Substitutions in a nanobody designed against pyridoxamine 5'-phosphate oxidase

The target is pyridoxamine 5'-phosphate oxidase from a Chloroflexota bacterium.

Target sequence: MNVISTEAQKRLETEQNIWMGSVRPDGRPHLAPIWFVWEAGKIYVSTDPKSVKAHNIQSNPRVVMALESGLKPVICEGSAETVSAPWPEEIIAAFLKKYEWDITKEEQYNQLIAITPDRWLVW

Starting nanobody, numbered sequentially along the chain: QVQLQESGGGLVQPGGSLRLSCAASGSISSAYKVGWYRQAPGKQREPVAISTYSGTLRYAEPVKGRFTISRDNAQNKVYLQMNSLKPEDTAVYYCWLQLPPNGGESWGQGTQVTVSS

A model of the two together, with the target as the first chain:
Amino acid sequence: MNVISTEAQKRLETEQNIWMGSVRPDGRPHLAPIWFVWEAGKIYVSTDPKSVKAHNIQSNPRVVMALESGLKPVICEGSAETVSAPWPEEIIAAFLKKYEWDITKEEQYNQLIAITPDRWLVW
Amino acid sequence: QVQLQESGGGLVQPGGSLRLSCAASGSISSAYKVGWYRQAPGKQREPVAISTYSGTLRYAEPVKGRFTISRDNAQNKVYLQMNSLKPEDTAVYYCWLQLPPNGGESWGQGTQVTVSS
Repeated sequence: MNVISTEAQKRLETEQNIWMGSVRPDGRPHLAPIWFVWEAGKIYVSTDPKSVKAHNIQSNPRVVMALESGLKPVICEGSAETVSAPWPEEIIAAFLKKYEWDITKEEQYNQLIAITPDRWLVW
Repeated sequence: QVQLQESGGGLVQPGGSLRLSCAASGSISSAYKVGWYRQAPGKQREPVAISTYSGTLRYAEPVKGRFTISRDNAQNKVYLQMNSLKPEDTAVYYCWLQLPPNGGESWGQGTQVTVSS
């Protein structure tokens, strides 16, 4: 796995949204923006278990994550998996710090997904 | 998408009070920030009062002590009580909220508040 720059890591820490690409069971792509945190070398999102992206990763865990800028792209190819409760305290704290969002109290967007990066495309 | 509709604006004399109401077309209990913005003629839209997920209330400095934001999650309504109104408060007031999972914003159409003798 290639290493991302300090600048790219700072952007992952501070930028509000990441685009999450996933694959439907029929092969059609899906793309949606989502709040995320960058912790311990992984991207975490919390989403609705009934959402298209949550459904997609059950049959195909391959995802692509991209920050918003097309001028200075940060793109991550990786694998998604659902994180079982109880969730790590550092992830809960990261969402609270970044978004003032207590994901442990969330009734709708309560599926925590970890994305493990396999490859970075940056330039 | 949650739709927002404001009411309660109008013409009021300096020192008067108004209560703005914002009705949401769906649940606001999952909203992580709700609030009121205003835009005076020739100025940029600015935040007035925001209620955060944690229950923290944030007010713009010119309105502190005079305006109070509240919400009623059961009725899907957000309110702005405006007391001791001044001509400088004249603006279009917009209801606003921000939703997970991507911070998507919803805005009302705005309601005019005019403070004039």

Every structure and binding outcome described here is a computational prediction, not a measurement.

1. The first variant combines Y53->H and S54->L in CDR2, and its predicted affinity is higher than that of the starting design. Binder Y53 only grazes target E100, W101, D102 and K105, whereas histidine rests against W101 and hydrogen-bonds to the backbone of D102. Binder S54 has no lasting contact, while leucine reaches lightly toward target L96 and its neighbours. The smaller, polar ring may fit this target loop better, although the two effects cannot be separated. This variant becomes the parent sequence.

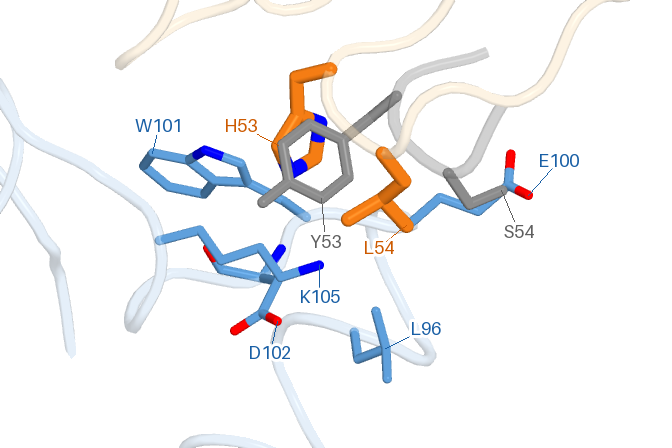
Y53->H and S54->L beside target L96, E100, W101, D102 and K105, with old side chains in gray, new ones in orange and target residues in blue. In every panel, a dashed line is a polar contact in that particular model; the text counts only contacts that most of the models share.

2. S30->A in CDR1, R58->K in CDR2 and G103->S in CDR3 together greatly reduce predicted binding. In the parent sequence, binder S30 hydrogen-bonds to target Q108, R58 forms a salt bridge with target E100, and G103 brushes target W35. Alanine lacks the hydroxyl, lysine keeps the charge with less reach, and serine adds a side chain. The variant cannot be placed reliably on the target, so the cause is unresolved, and it is discarded.

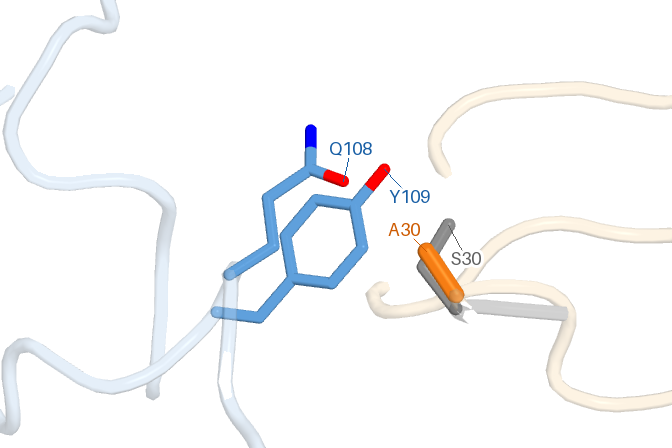
S30->A with target Q108 and Y109.

3. With N102->G alone, in CDR3, predicted affinity is much lower. Binder N102 lies against target P33 and uses its backbone to hydrogen-bond to target N17 and W35. Glycine could in principle make the same bonds, yet no dependable binding geometry emerges. Removing the side chain may cost the contact with P33 and leave the loop too flexible. Asparagine stays.

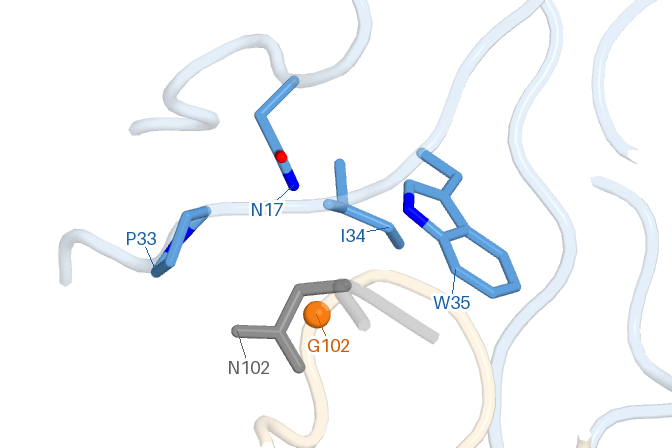
N102->G, with the variant laid onto the earlier design's pose, near target N17, P33, I34 and W35.

4. The next variant carries Y32->I in CDR1, R58->P in CDR2 and P101->F in CDR3, and predicted binding is sharply reduced. In the parent sequence, binder Y32 contacts target W35, Y99 and W101 and hydrogen-bonds to the Y99 backbone. Binder P101 sits against target I34 and Y109 and shares a backbone-to-backbone hydrogen bond with W35. The substitutions remove the tyrosine hydroxyl and the charge that pairs with target E100, and they enlarge the CDR3 tip. With the variant's placement uncertain, none can be singled out, and none is kept.

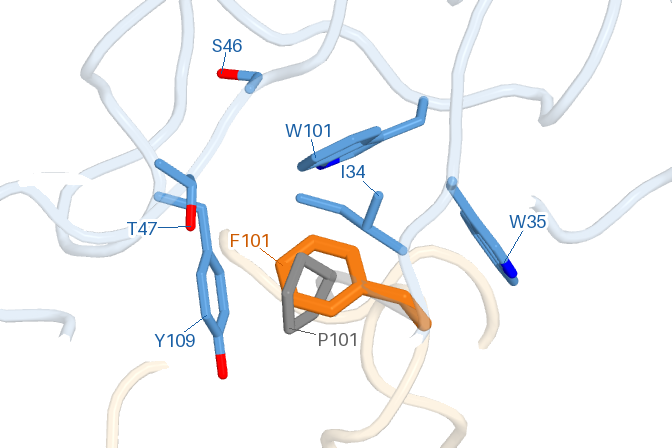
P101->F among target I34, W35, S46, T47, W101 and Y109.

5. Pairing L99->I with P101->K in CDR3 also gives much lower predicted affinity. Binder L99 has only a glancing contact with target W35, so its replacement would act mostly through loop shape. Lysine brings a flexible, charged chain to the place where proline meets the hydrophobic surfaces of target I34 and Y109. Either could be responsible, as the model finds no convincing arrangement of the complex. The parent sequence is retained.

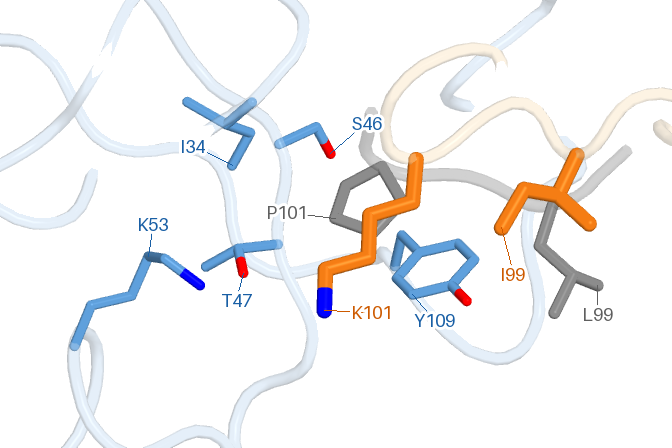
P101->K and L99->I, with target I34, S46, T47, K53 and Y109.

6. P101->F by itself strongly reduces predicted binding. The phenylalanine contacts target I34, W35 and Y109, but the backbone-to-backbone bond with W35 disappears. So do the backbone hydrogen bonds from binder P100 to target Y109 and from binder N102 to target N17, and the contact of binder Y32 with target Y99. New contacts of binder L54 with target L96 and binder P100 with target W35 do not compensate. The bulky ring probably displaces the CDR3 backbone, and this substitution could suffice to explain variant 4. It is dropped.

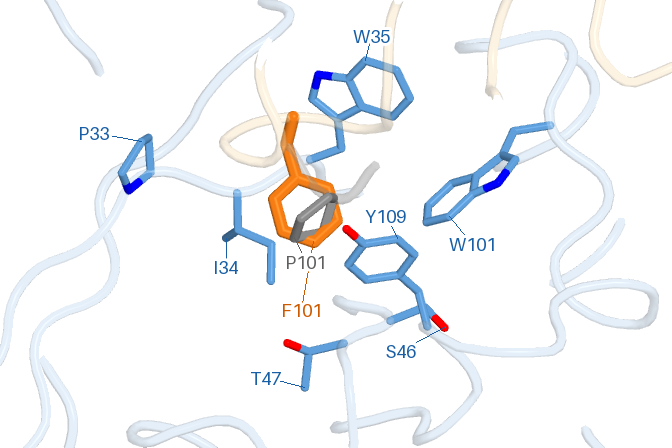
P101->F with target P33, I34, W35, S46, T47, W101 and Y109.

7. T56->E in CDR2, together with N102->S and G104->A in CDR3, improves predicted binding. Binder S102 reproduces the asparagine's backbone bonds to target N17 and W35 and its contact with P33. Neither binder position 56 nor 104 touches the target consistently, before or after. The contacts therefore do not explain the gain, though alanine might usefully stiffen the loop. All three substitutions enter the parent sequence.

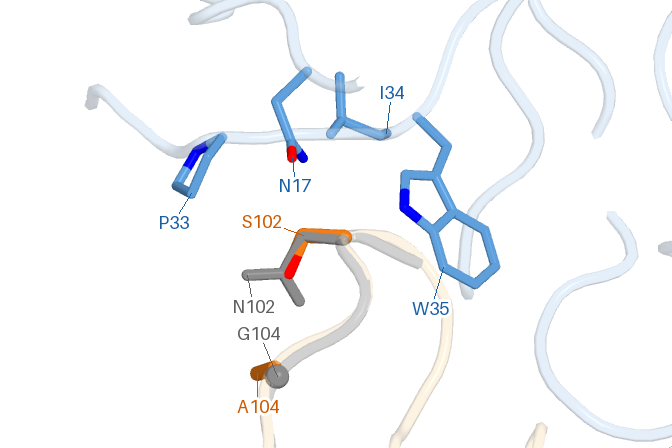
N102->S and G104->A, with target N17, P33, I34 and W35.

8. The reversion S102->N leaves predicted binding essentially unchanged. Both residues lie against target P33 and make the same backbone bonds to N17 and W35, so either small polar side chain appears adequate. The preceding gain thus more likely comes from T56->E, G104->A or both. Serine is retained.

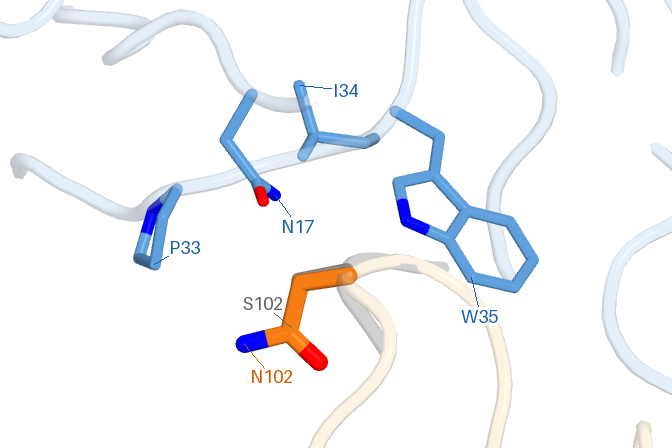
S102->N beside target N17, P33, I34 and W35.

9. Predicted affinity is far lower for the CDR3 combination of P101->E, S102->D and G103->I. In the parent sequence, this stretch meets target P33, I34 and Y109 and bonds through its backbone to N17 and W35. The variant puts adjacent negative charges on a partly hydrophobic surface and a branched side chain in place of glycine. Any of these might disrupt the fit, but no trustworthy complex is obtained to show which. The variant is rejected.

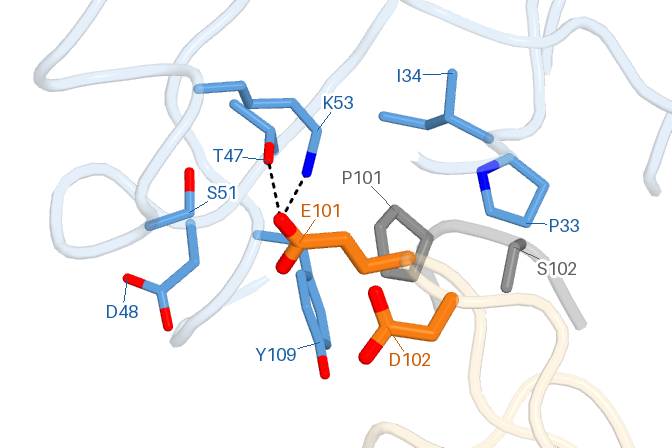
P101->E and S102->D near target P33, I34, T47, D48, S51, K53 and Y109.

10. With P101->Q, predicted affinity is about the same. Glutamine preserves the backbone-to-backbone bond with target W35 and the contact with Y109. It gives up target I34, but lies against T47 and hydrogen-bonds both to that residue and to the backbone of S46. Binder P100 meanwhile loses its bond to target Y109 and gains contact with W35. Proline is evidently not indispensable, perhaps because a slender, neutral chain can find polar partners without breaking the backbone pairing. Since nothing is gained, P101 stays.

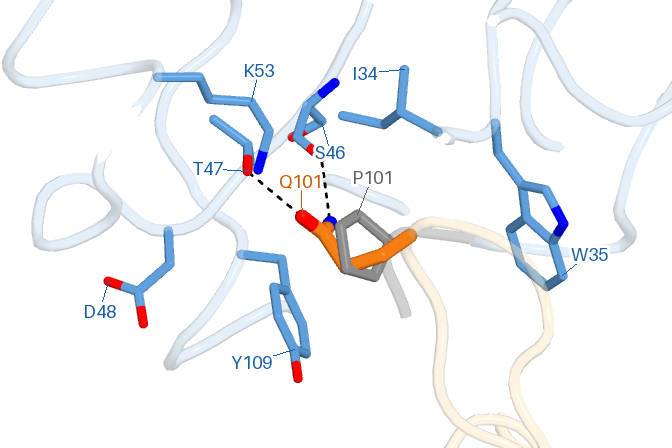
P101->Q with target I34, W35, S46, T47, D48, K53 and Y109.

11. When S30->L accompanies P101->V, predicted binding is reduced. Binder L30 still touches target Q108 but cannot make the serine's hydrogen bond. Binder V101 keeps the backbone pairing with target W35 and the contact with Y109, yet loses I34 without gaining glutamine's polar bonds. Binder P100 again trades its bond to Y109 for contact with W35. The surviving backbone pairing may be why the loss is smaller than with phenylalanine, but either substitution could cause it. Neither is carried forward.

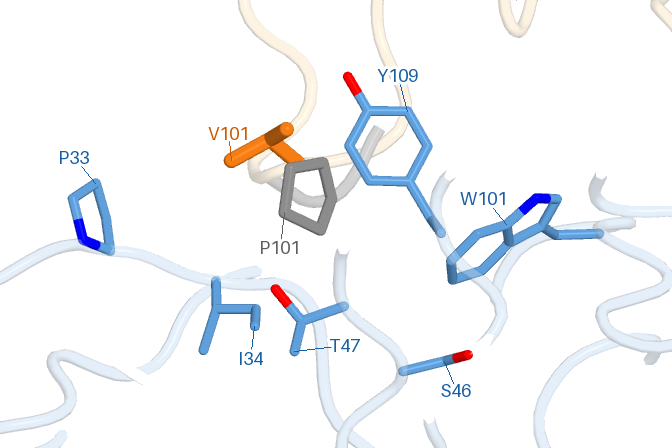
P101->V with target P33, I34, S46, T47, W101 and Y109.

12. G103->S on its own gives much lower predicted affinity. Where glycine merely skims target W35, serine hydrogen-bonds to both N17 and W35. However, binder S102 loses its backbone bond to N17, Y32 loses contact with target W101, and S30 loses its bond to target Q108. Binder L54 settles against target L96 and E100, while binder E56 comes near the like charge of E100. A side chain at 103 seems to shift the whole nanobody, costing more than its new bonds return, and it may also account for variant 2. Glycine is kept.

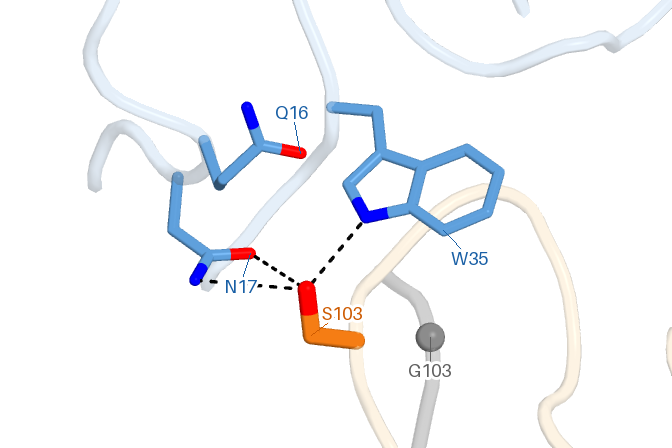
G103->S next to target Q16, N17 and W35.

13. For Y32->V in CDR1, predicted affinity is higher. Valine maintains the contacts with target W35 and W101 but gives up the hydrogen bond to the Y99 backbone. Elsewhere, binder K33 gains a salt bridge with target E100, H53 gains contact with target D102, and L54 with target L96. The bonds from binder S30 to target Q108 and from binder P100 to target Y109 are lost. A compact hydrophobic residue plausibly covers the tryptophans while letting CDR1 and CDR2 sit more snugly. This variant becomes the parent sequence.

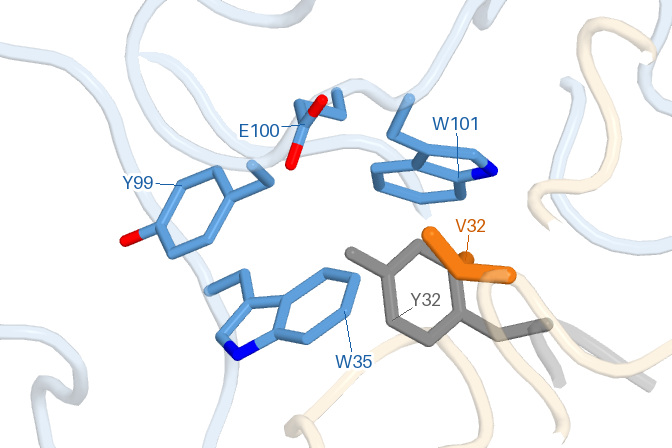
Y32->V with target W35, Y99, E100 and W101.

14. Introducing P101->F and S102->F together greatly reduces predicted binding. Binder F101 retains only the contact with target Y109. Binder F102 lies against target P33 and I34 and keeps the backbone bond to N17, but neither position now bonds to W35. Binder S30 picks up interactions with target E106 and Y109, and P100 with W35, without making up the loss. As in variant 6, aromatic bulk appears to pull the backbone out of register, although the share due to F102 is unknown. The pair is discarded.

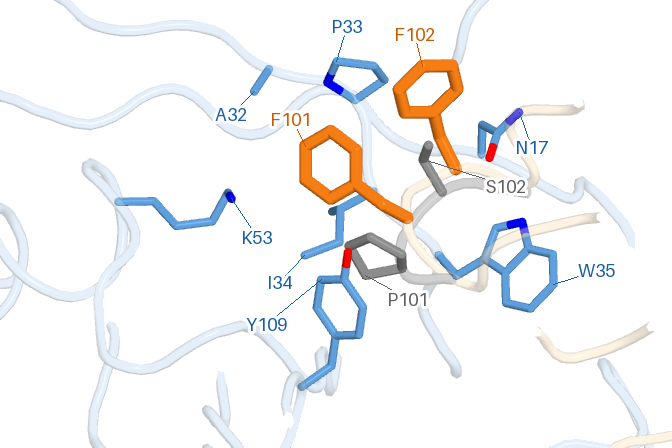
S102->F and P101->F among target N17, A32, P33, I34, W35, K53 and Y109.

15. K33->A in CDR1 with L54->G in CDR2 yields far lower predicted affinity. Binder K33 lies along target E100 and forms a salt bridge with it, whereas alanine makes no stable contact. Binder L54 covers target L96 and E100, while glycine scarcely reaches E100. Binder S30 gains a hydrogen bond to target E106 and contact with Y109. Losing both charge pairing and hydrophobic cover around E100 probably explains the result, in proportions that are not resolved. Both parent residues remain.

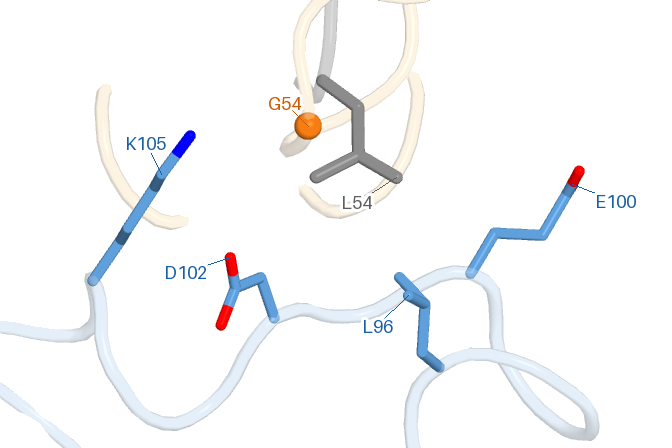
L54->G with target L96, E100, D102 and K105.

16. With G103->K, predicted binding is severely reduced. A long, charged side chain replaces the glycine that passes close to target W35, and the nanobody no longer has a well-defined position on the target. Together with the serine result, this suggests that the site lacks room for a side chain or needs a backbone conformation that suits glycine. The substitution is not adopted.

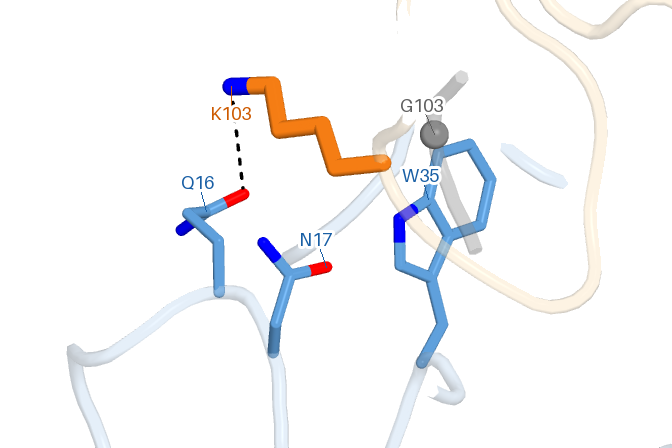
G103->K beside target Q16, N17 and W35.

The best design overall is variant 13, which carries Y32->V, Y53->H, S54->L, T56->E, N102->S and G104->A. Its predicted affinity is much higher than that of the starting nanobody, and its interface is modelled with confidence.

Final sequence: QVQLQESGGGLVQPGGSLRLSCAASGSISSAVKVGWYRQAPGKQREPVAISTHLGELRYAEPVKGRFTISRDNAQNKVYLQMNSLKPEDTAVYYCWLQLPPSGAESWGQGTQVTVSS

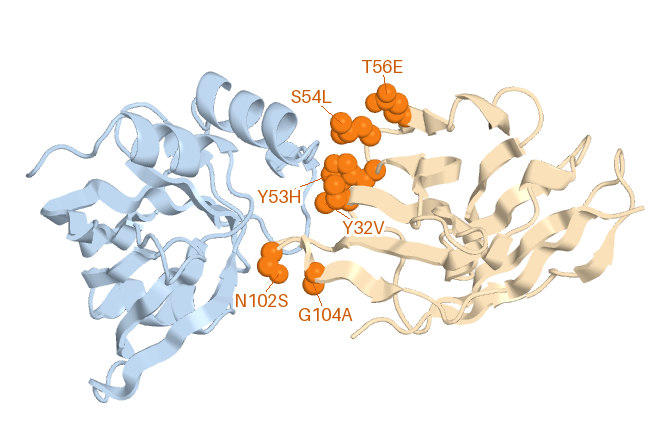
The whole final complex, with the target in pale blue, the binder in pale orange and the side chains that differ from the start as orange spheres.

The predictions favor a binder whose CDR3 backbone hydrogen-bonds to target W35 and N17. Binder position 101 is suited by proline, which contacts target I34 and Y109, or equally by glutamine. Position 102 takes serine or asparagine against target P33, and position 103 favors glycine. The target's tryptophans are covered by binder Q98 at W35, P100 at W101, and V32 at both, with valine preferred to tyrosine.

Around target E100, the favored design offers positive charges from binder K33 and R58, with L54 against target L96 and H53 bonding to the backbone of target D102. Binder E56 and A104 belong to a favorable combination, but their roles are unexplained, and E56 sits near the like charge of E100.

The predictions argue against phenylalanine at binder position 101, glycine at 102, side chains at 103, and trimming K33 and L54 together. Charged residues at 101 and 102 also fare poorly, though they appear only in combinations. Added contacts at the CDR3 tip are not expected to help if they cost the backbone bonds to target W35 and N17.